# Mutating an antibody Fv against ribosomal protein uS17

The surface covered by this antibody was a patchwork of loops and short stretches of strand, with acidic side chains, lysines, valines and exposed backbone lying close together. It belongs to uS17, a protein of the small ribosomal subunit, here from Candidatus Saccharibacteria.

Target sequence: MPKKFIAKVVSDKTDKTVQVNLVRRMTHPLYGKQYTNSRRLAVHDPKNVAQVGDLVEITEIRPVSATKRFALKRVVESGQGVVELKDEEAV

Starting Fv: VH: QVQLQESGPGLVAPSQSLSITCTVSGFSLTDSRMNWVRQPPGKGLEWLGMIISEENIHYNSALKSRLSISKDNSKSQVFLKMNSLHTDDTARYYCARLQRGSKRYWGQGTTVTVSS VL: DIVLTQSPASLSASVGETVTITCRASGNINNLLAWYQQKQGKSPQLLVYYANSLKDGVPSRFSGSGSGTQYSLKINSLQPDDFGSYYCQHYYGGITFGGGTKLEIK

In silico complex, binder last:
């Protein structure tokens, strides 16, 4: 069964594709402290349903392109507000 | 072919409720951001609310207490209900699929007059 | 909530003139802005999306521009069919319409 994830849409400027930020809480294998890991992913959205600020469910698919290995399953929650898009380097 | 058709009561008395049905064809409501927009005579467009799913319904904050939006995917219908009508609610009411990109669809609208 | 302030509210112009309509957002909307034309008695029709992308079939005399909080619709060489009302609409996290601009023949 394909794995399913919940992610937040951070870019929707490309036809039939959204960029999402997948945020996962991780446990450090050596020190046991929790930290946040995030990844920017391209998601296939052929009907242009999702938009910036939405919380979406995505699933793994057979690759549509070299970088697009996920598809939109559904919009979980629409964010009716401004989304801050910050690119921060790890320290 | 995409079509959206609003059907409403035409004339309604003040303090009563308004119910409008939007019947769609040519696309699935399951994957659609469906919106209600109204336009009073001689005035601009006012967004009323949006439904994506039963768990994702959003309303214009100024009107939220009087509005209810729902849909029936199997009947391809979207519903608008507005309570406690006032003469200022006289307008043309549109349903619209407003998703990002160039494929945006509007119904022709239905005129509702609130008058005693 | 993002507020769109559209100006002018009304505008008179002659066929052949060039006009510009502006739309100011109360916060950055990241070019997620559309322009609509509405003829009297008709539904709004999309002209421009993503601030500057023309919908297929819209004449090239229409152009959208702007970024951040400032956006414009320009109509070159006005034709009789261009008279009507124009609305901006943002779709950055939500939906709001500008107040509209009525374009009338002088």
């Amino acid at each position: 069964m394909p794995k399913k994830f919940i992610a937040k849409v951070v870019s929707d400027k490309t036809d039939k594709t959204v960029q999402v930020n997948l945020v996962r809480r991780m446990t450090h294998p050596l020190y046991g402290k929790q930290y946040t890991n995030s990844r920017r992913l391209a998601v296939h959205d052929p009907k242009n349903v999702a938009q910036v600020g939405d919380l979406v469910e995505i699933t793994e698919i057979r690759p549509v392109s070299a970088t697009k290995r996920f598809a939109l399953k559904r919009v979980v929650e629409s964010g009716q507000g401004v989304v801050e898009l910050k690119d921060e380097e790890a320290v | 072919q995409v079509q959206l058709q609003e059907s409403g009561p035409g004339l309604v008395a003040p303090s009563q409720s308004l119910s409008i049905t939007c019947t769609v064809s040519g696309f699935s409501l399951t994957d659609s951001r469906m919106n209600w927009v109204r336009q009073p005579p001689g005035k601009g467009l006012e967004w009323l609310g949006m439904i994506i799913s039963e768990e994702n319904i959003h309303y214009n904050s100024a009107l939220k207490s009087r509005l209810s939006i729902s849909k029936d995917n199997s009947k391809s219908q979207v519903f608008l209900k507005m309570n406690s009508l006032h003469t200022d609610d006289t307008a043309r009411y549109y349903c619209a699929r407003l998703q990002r990109g160039s494929k945006r669809y509007w119904g022709q609208g239905t005129t509702v007059t609130v008058s005693s | 909530d993002i507020v769109l302030t559209q100006s002018p509210a009304s505008l008179s112009a002659s066929v052949g003139e060039t006009v510009t309509i502006t739309c100011r957002a109360s916060g950055n909307i990241n070019n997620l802005l559309a322009w609509y034309q509405q003829k009297q008695g008709k539904s709004p029709q999309l002209l421009v999306y993503y601030a500057n992308s023309l919908k297929d079939g819209v004449p090239s005399r229409f152009s959208g521009s702007g970024s951040g909080t400032q956006y414009s619709l320009k109509i070159n060489s006005l034709q009789p069919d261009d008279f009507g009302s124009y609305y901006c609409q943002h779709y950055y996290g939500g939906i709001t319409f500008g107040g509209g601009t009525k374009l009338e023949i002088k």

All structures and binding effects below were predicted by a model, so experiments might tell a different story. A script chose the mutations and applied each step to the current lead, meaning the best design up to that point. Antibody residues carry a VH or VL prefix, and residues without one belong to the target. Numbering runs sequentially along each chain and does not follow an antibody scheme.

## Step 1: VL Y50L

In CDR-L2, VL Y50 rested against the target's K13 and hydrogen-bonded to the backbone of D12. Changing it to leucine left predicted affinity about the same, and the starting design remained the current lead.

Leucine kept the K13 contact but had no hydroxyl to offer D12. Elsewhere, VH R33 and the backbone of VL Y91 picked up hydrogen bonds to Q51. The lost bond may have been worth little, or these gains may have offset it.

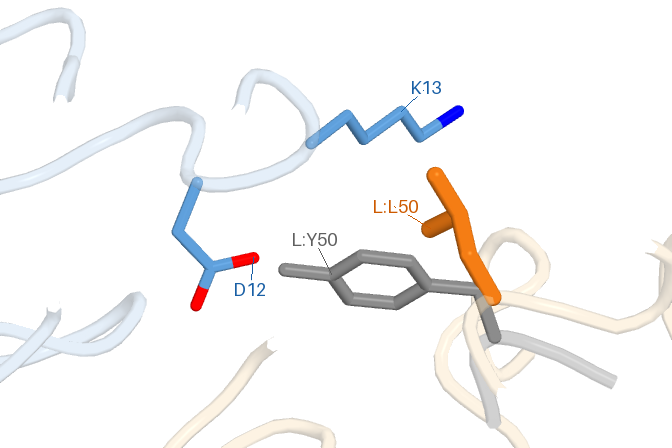
VL Y50L beside D12 and K13, with the old side chain in gray, the new one in orange and target residues in blue. The close-ups each come from a single predicted structure, whose polar contacts are dashed; only those that persist from model to model count as bonds in the text.

## Step 2: VL G93N

VL G93 in CDR-L3, which only grazed Q51, V52 and the stretch from G79 to G81, became asparagine. The variant came out level in the prediction and was not kept.

The asparagine brushed much the same residues without forming a steady hydrogen bond. There was apparently room for a side chain here, but no useful partner for this one.

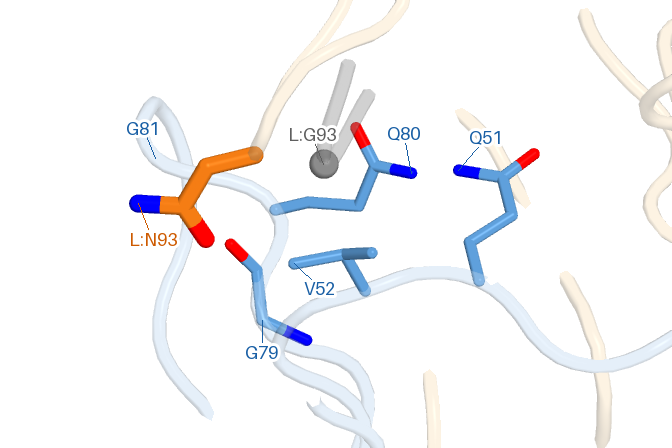
VL G93N with the target's Q51, V52, G79, Q80 and G81.

## Step 3: VH N56G

VH N56 in CDR-H2 hydrogen-bonded to the backbone of V75, V76 and S78 and lay against E77. With glycine in its place, predicted binding was essentially unchanged, so the current lead stood.

Glycine made no lasting contact with the target, and the contacts alone do not explain why that cost so little. One possibility is that the asparagine's hydrogen bonds were hardly better than those the same groups could make with water.

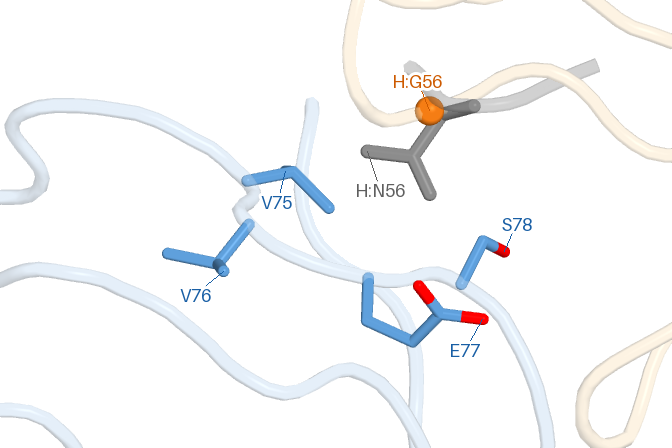
VH N56G alongside V75, V76, E77 and S78 of the target.

## Step 4: VH Q99H

Histidine replaced VH Q99, a CDR-H3 residue that hydrogen-bonded to the backbone of K47 and N48 and touched V49. Predicted affinity increased, and this variant became the current lead.

The histidine retained the bond to K47 and lay against both N48 and V49. Nearby, VH R100 gained a backbone-to-backbone hydrogen bond with N48, and VH K103 came into contact with the same residue. A flat ring that could still hydrogen-bond probably seated CDR-H3 more snugly against this target loop.

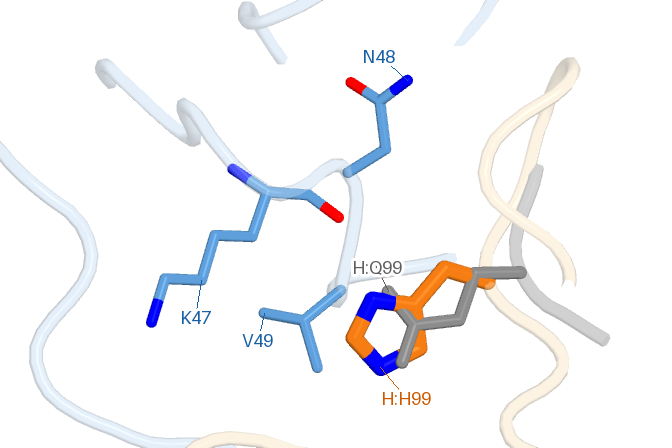
VH Q99H next to target residues K47, N48 and V49.

## Step 5: VH S28T/L98T

Threonine went into two positions at once: VH S28 in CDR-H1, which lightly brushed K47, and VH L98 in CDR-H3, which just reached Q51. The double mutant was expected to be a weaker binder and was dropped.

VH T28 stayed at the fringe of K47 and VH T98 had no steady target contact, although VH R100 now touched Q51. These small shifts do not account for the result. The leucine may have helped support its own loop, but neither mutation was tested alone.

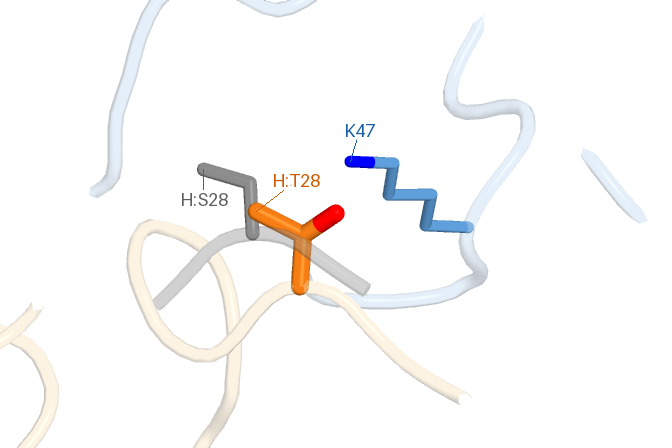
VH S28T near the target's K47.

## Step 6: VL Y50D

In the current lead, VL Y50 made only glancing contact with D12 and K13. When it was changed to aspartate, predicted binding was weaker, and the tyrosine stayed.

The aspartate found no stable partner, not even the positively charged K13, which instead gained a contact with VL N30. Since leucine had been tolerated here, the likely problem was a negative charge close to D12, the loss of nonpolar bulk, or both.

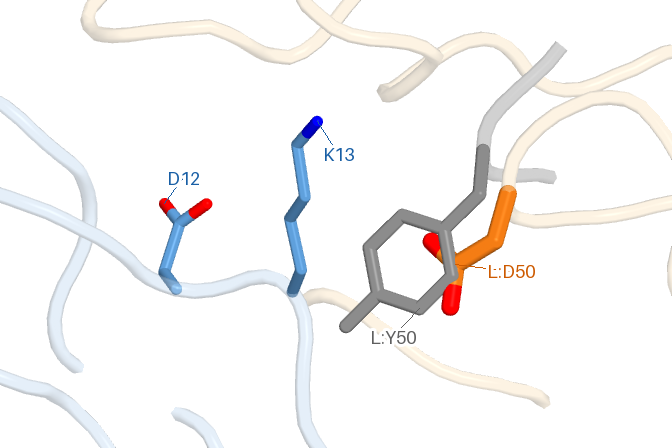
VL Y50D with D12 and K13 of the target.

## Step 7: VH R33I/VL L32I

VH R33 in CDR-H1 formed a salt bridge with D54, hydrogen-bonded to S78 and the V49 backbone, and leaned on V49 and Q51. VL L32 in CDR-L1 merely skimmed D12 and V52. Both became isoleucine. Predicted affinity decreased sharply, and the pair was discarded.

The model could not place this antibody on the target with confidence, so there were no new contacts to read. Losing the arginine is the more plausible cause, since isoleucine can supply neither its charge nor its hydrogen bonds, but the step did not separate the two mutations.

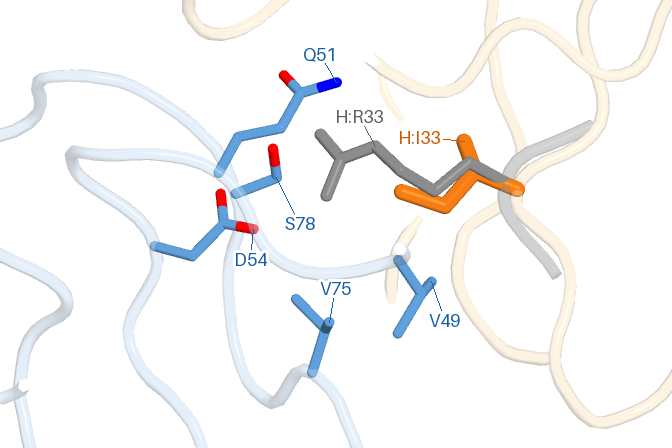
VH R33I, laid onto the earlier design's pose, among V49, Q51, D54, V75 and S78.

## Step 8: VH I52H

VH I52 in CDR-H2 made a hydrophobic contact with V75, on one of the target's strands. A histidine in this position came out behind in the prediction and was not carried forward.

The ring still touched V75, and VH N56 gained a contact with S78. However, VH R33 lost its packing against V49 and its bond to S78, and VH R100 lost its backbone-to-backbone bond with N48. The more polar, differently shaped side chain seems to have suited the valine poorly and unsettled other contacts.

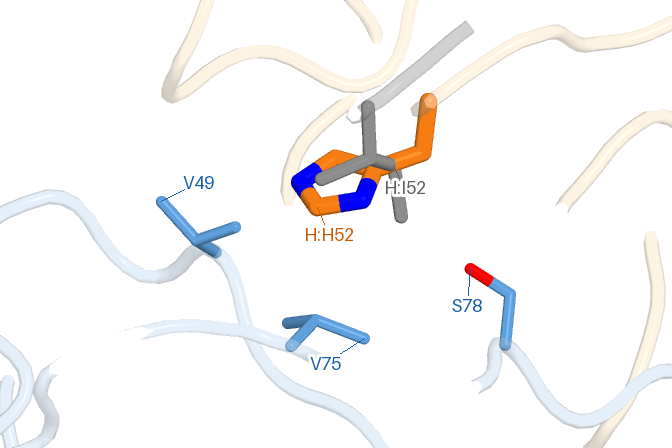
VH I52H with target residues V49, V75 and S78.

## Step 9: VH I52K

The same VH I52, lying against V75, was next changed to lysine. Predicted binding was much weaker, leaving the current lead in place.

No reliable bound arrangement emerged. Lysine would probably have put a charge into a nonpolar contact, and near the positive VH R33 as well. That would fit its doing more harm than histidine, which is polar but usually neutral.

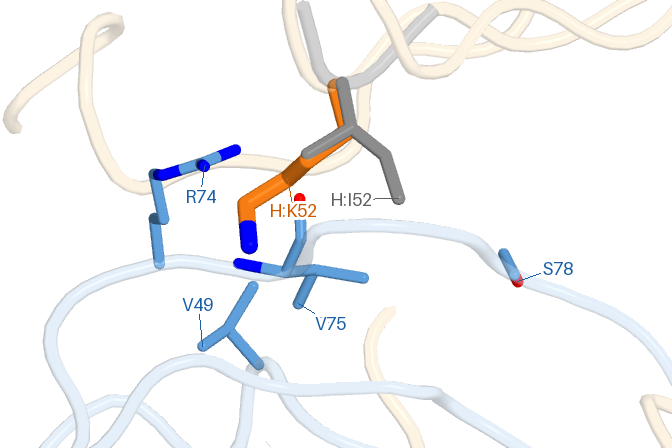
VH I52K, superimposed on the earlier design's pose, with V49, R74, V75 and S78.

## Step 10: VH I52L

Leucine then took the place of VH I52 opposite V75. This variant came out ahead in the prediction and became the current lead, now carrying VH I52L/Q99H.

Leucine touched V75 just as isoleucine had, so the contacts do not explain the gain. The two are equal in size and similarly hydrophobic but branch at different carbons, which may have let leucine fit more comfortably.

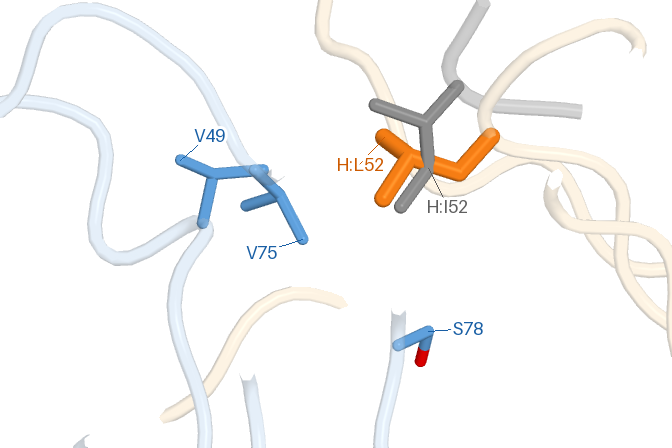
VH I52L beside the target's V49, V75 and S78.

## Step 11: VH R100H

VH R100 in CDR-H3 sat within a dense polar network. It formed a salt bridge with D45, hydrogen-bonded to the backbone of D12, T14, T17, N48 and A50 and to the N48 side chain, and lay against D12 and N48. On mutation to histidine, predicted affinity decreased, so the arginine was retained.

Histidine touched and hydrogen-bonded to D12 and Q51, the latter bond coming from its backbone, but the salt bridge and the bonds to the target backbone were gone. VH R33 and VH H99 also lost contacts, while VH D31, VH H58 and VL Y50 gained some. Histidine was likely too short and too weakly charged to stand in for arginine.

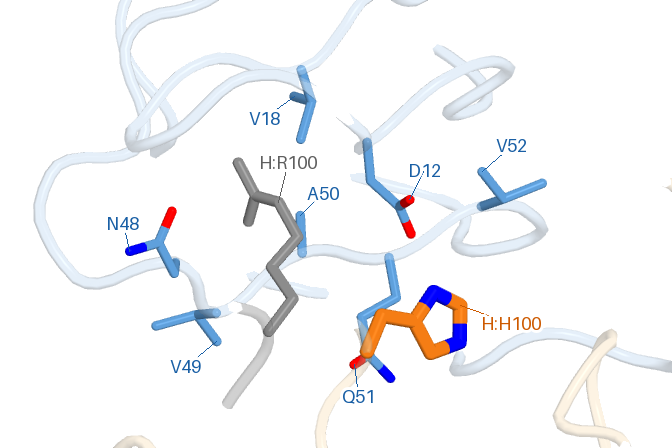
VH R100H amid target residues including D12, N48, A50 and Q51.

## Step 12: VH R100Q

Glutamine was tried in place of the same VH R100, with its bridge to D45 and its web of backbone bonds. The result was expected to be a far weaker binder and was set aside.

Glutamine only rested against D12. VH H99 traded its bond to K47 for one to N48, and VH R33 and VH N56 lost contacts, although VH D31 gained some packing. Both replacements suggest that this site favored arginine's long, charged side chain, which can donate hydrogen bonds in several directions. Histidine may have fared less badly because it found substitute bonds.

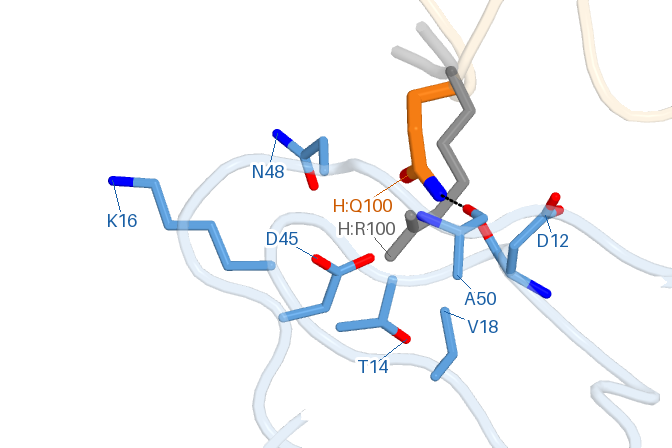
VH R100Q with nearby target residues, including D12, T14, D45, N48 and A50.

## Step 13: VL L32K/Y50W

In the current lead, VL L32 lay against D12 and VL Y50 against K13. They became lysine and tryptophan, respectively. Predicted binding was stronger, and both mutations joined the current lead.

VL K32 formed a salt bridge with D12, while the broad ring of VL W50 covered D12 and K13. Across the interface, VH S32 and the backbone of VH T30 gained hydrogen bonds to K47 and VH D31 met R74, though VH R100 gave up a bond to the N48 backbone. Giving D12 a positive partner was a plausible source of the gain, but this step alone could not assign the credit.

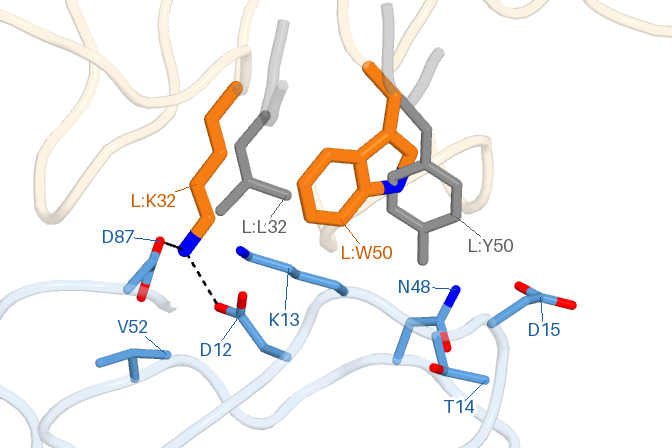
VL L32K/Y50W with D12, K13, T14 and surrounding target residues.

## Step 14: VL W50Y

VL W50, spanning D12 and K13, was returned to tyrosine while VL K32 stayed. Predicted affinity hardly moved, and the current lead kept its tryptophan.

Tyrosine held on to K13 but not D12. The tryptophan's extra coverage therefore appeared to add little, which pointed toward the lysine as the useful half of step 13.

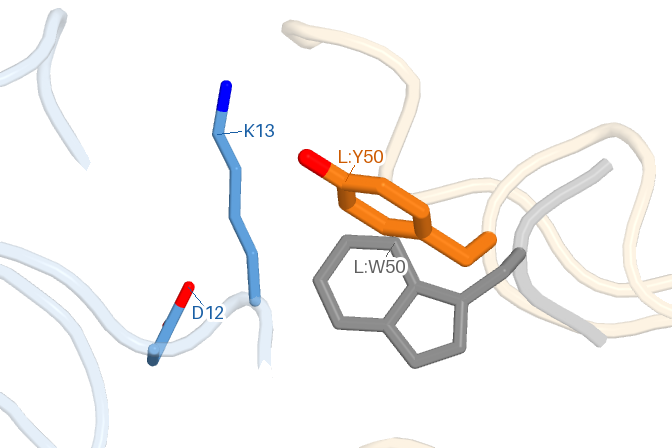
VL W50Y next to the target's D12 and K13.

## Step 15: VL Y91R

VL Y91 in CDR-L3 had no persistent contact with the target and was changed to arginine. The variant came out neither ahead nor behind in the prediction, so it was not adopted.

The arginine hydrogen-bonded to Q51, VL W50 reached T14, and VH R97 no longer sat close to the like-charged K47. Against that, VH S32 lost its bond to K47 and VH R100 its bond to the T17 backbone. The gains and losses may simply have cancelled.

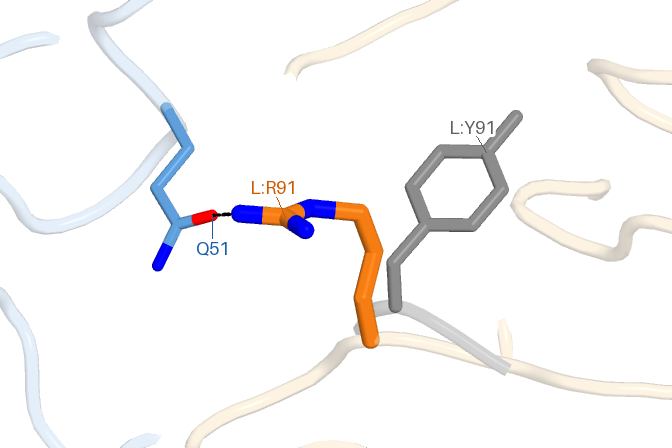
VL Y91R and target residue Q51.

## Step 16: VL K32L

VL K32, the salt-bridge partner of D12, was returned to leucine while VL W50 stayed. Predicted affinity decreased, and the lysine was kept.

Leucine touched D12 but could not pair with its charge. The CDR-H1 contacts gained in step 13 also disappeared, and new ones from VL N30, VL W50 and VL Y92 evidently did not compensate. Together with step 14, this singled out VL L32K as the main contributor to the earlier gain, probably through its salt bridge.

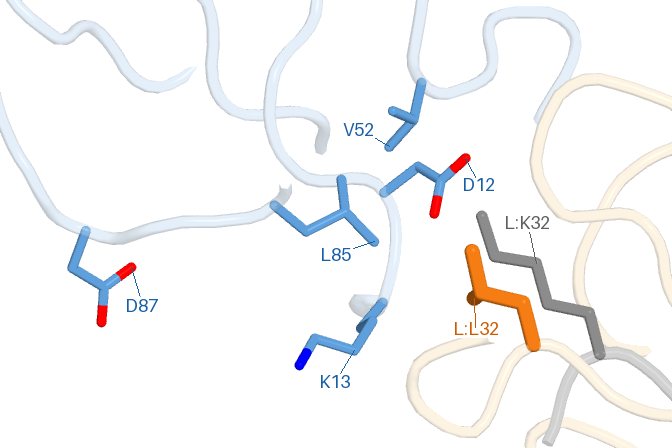
VL K32L with D12, K13, V52, L85 and D87 of the target.

## The best design: VH I52L/Q99H and VL L32K/Y50W

The design from step 13 was the best overall. It was expected to be a much stronger binder than the starting Fv, although confidence in its modelled interface was only moderate.

Final sequence: VH: QVQLQESGPGLVAPSQSLSITCTVSGFSLTDSRMNWVRQPPGKGLEWLGMILSEENIHYNSALKSRLSISKDNSKSQVFLKMNSLHTDDTARYYCARLHRGSKRYWGQGTTVTVSS VL: DIVLTQSPASLSASVGETVTITCRASGNINNKLAWYQQKQGKSPQLLVYWANSLKDGVPSRFSGSGSGTQYSLKINSLQPDDFGSYYCQHYYGGITFGGGTKLEIK

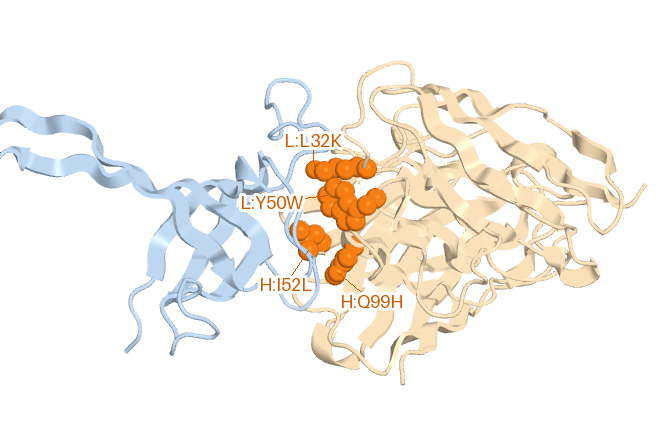
The whole final complex, with the target in pale blue, the antibody in pale orange and side chains that differ from the start as orange spheres.

## What this target wants from a binder

The predictions favored positive side chains positioned to meet the target's aspartates. The clearest cases were arginine at VH 100, which engaged D45 and the surrounding backbone, and lysine at VL 32, which paired with D12. VH R33 opposite D54 probably belongs with them, though it was only changed alongside another residue.

Around those charges, the model preferred an aliphatic side chain at VH 52 against V75, with leucine ahead of isoleucine, and histidine over glutamine at VH 99 along the loop from K47 to V49. VL 50 accepted tyrosine, leucine or tryptophan. The mutations tried at VH 56, VL 91 and VL 93 made little predicted difference, even when they added or removed hydrogen bonds.

The choices to avoid, according to the predictions, were a polar or charged residue at VH 52, an acidic one at VL 50 beside D12, and a shorter, neutral substitute for the arginine at VH 100.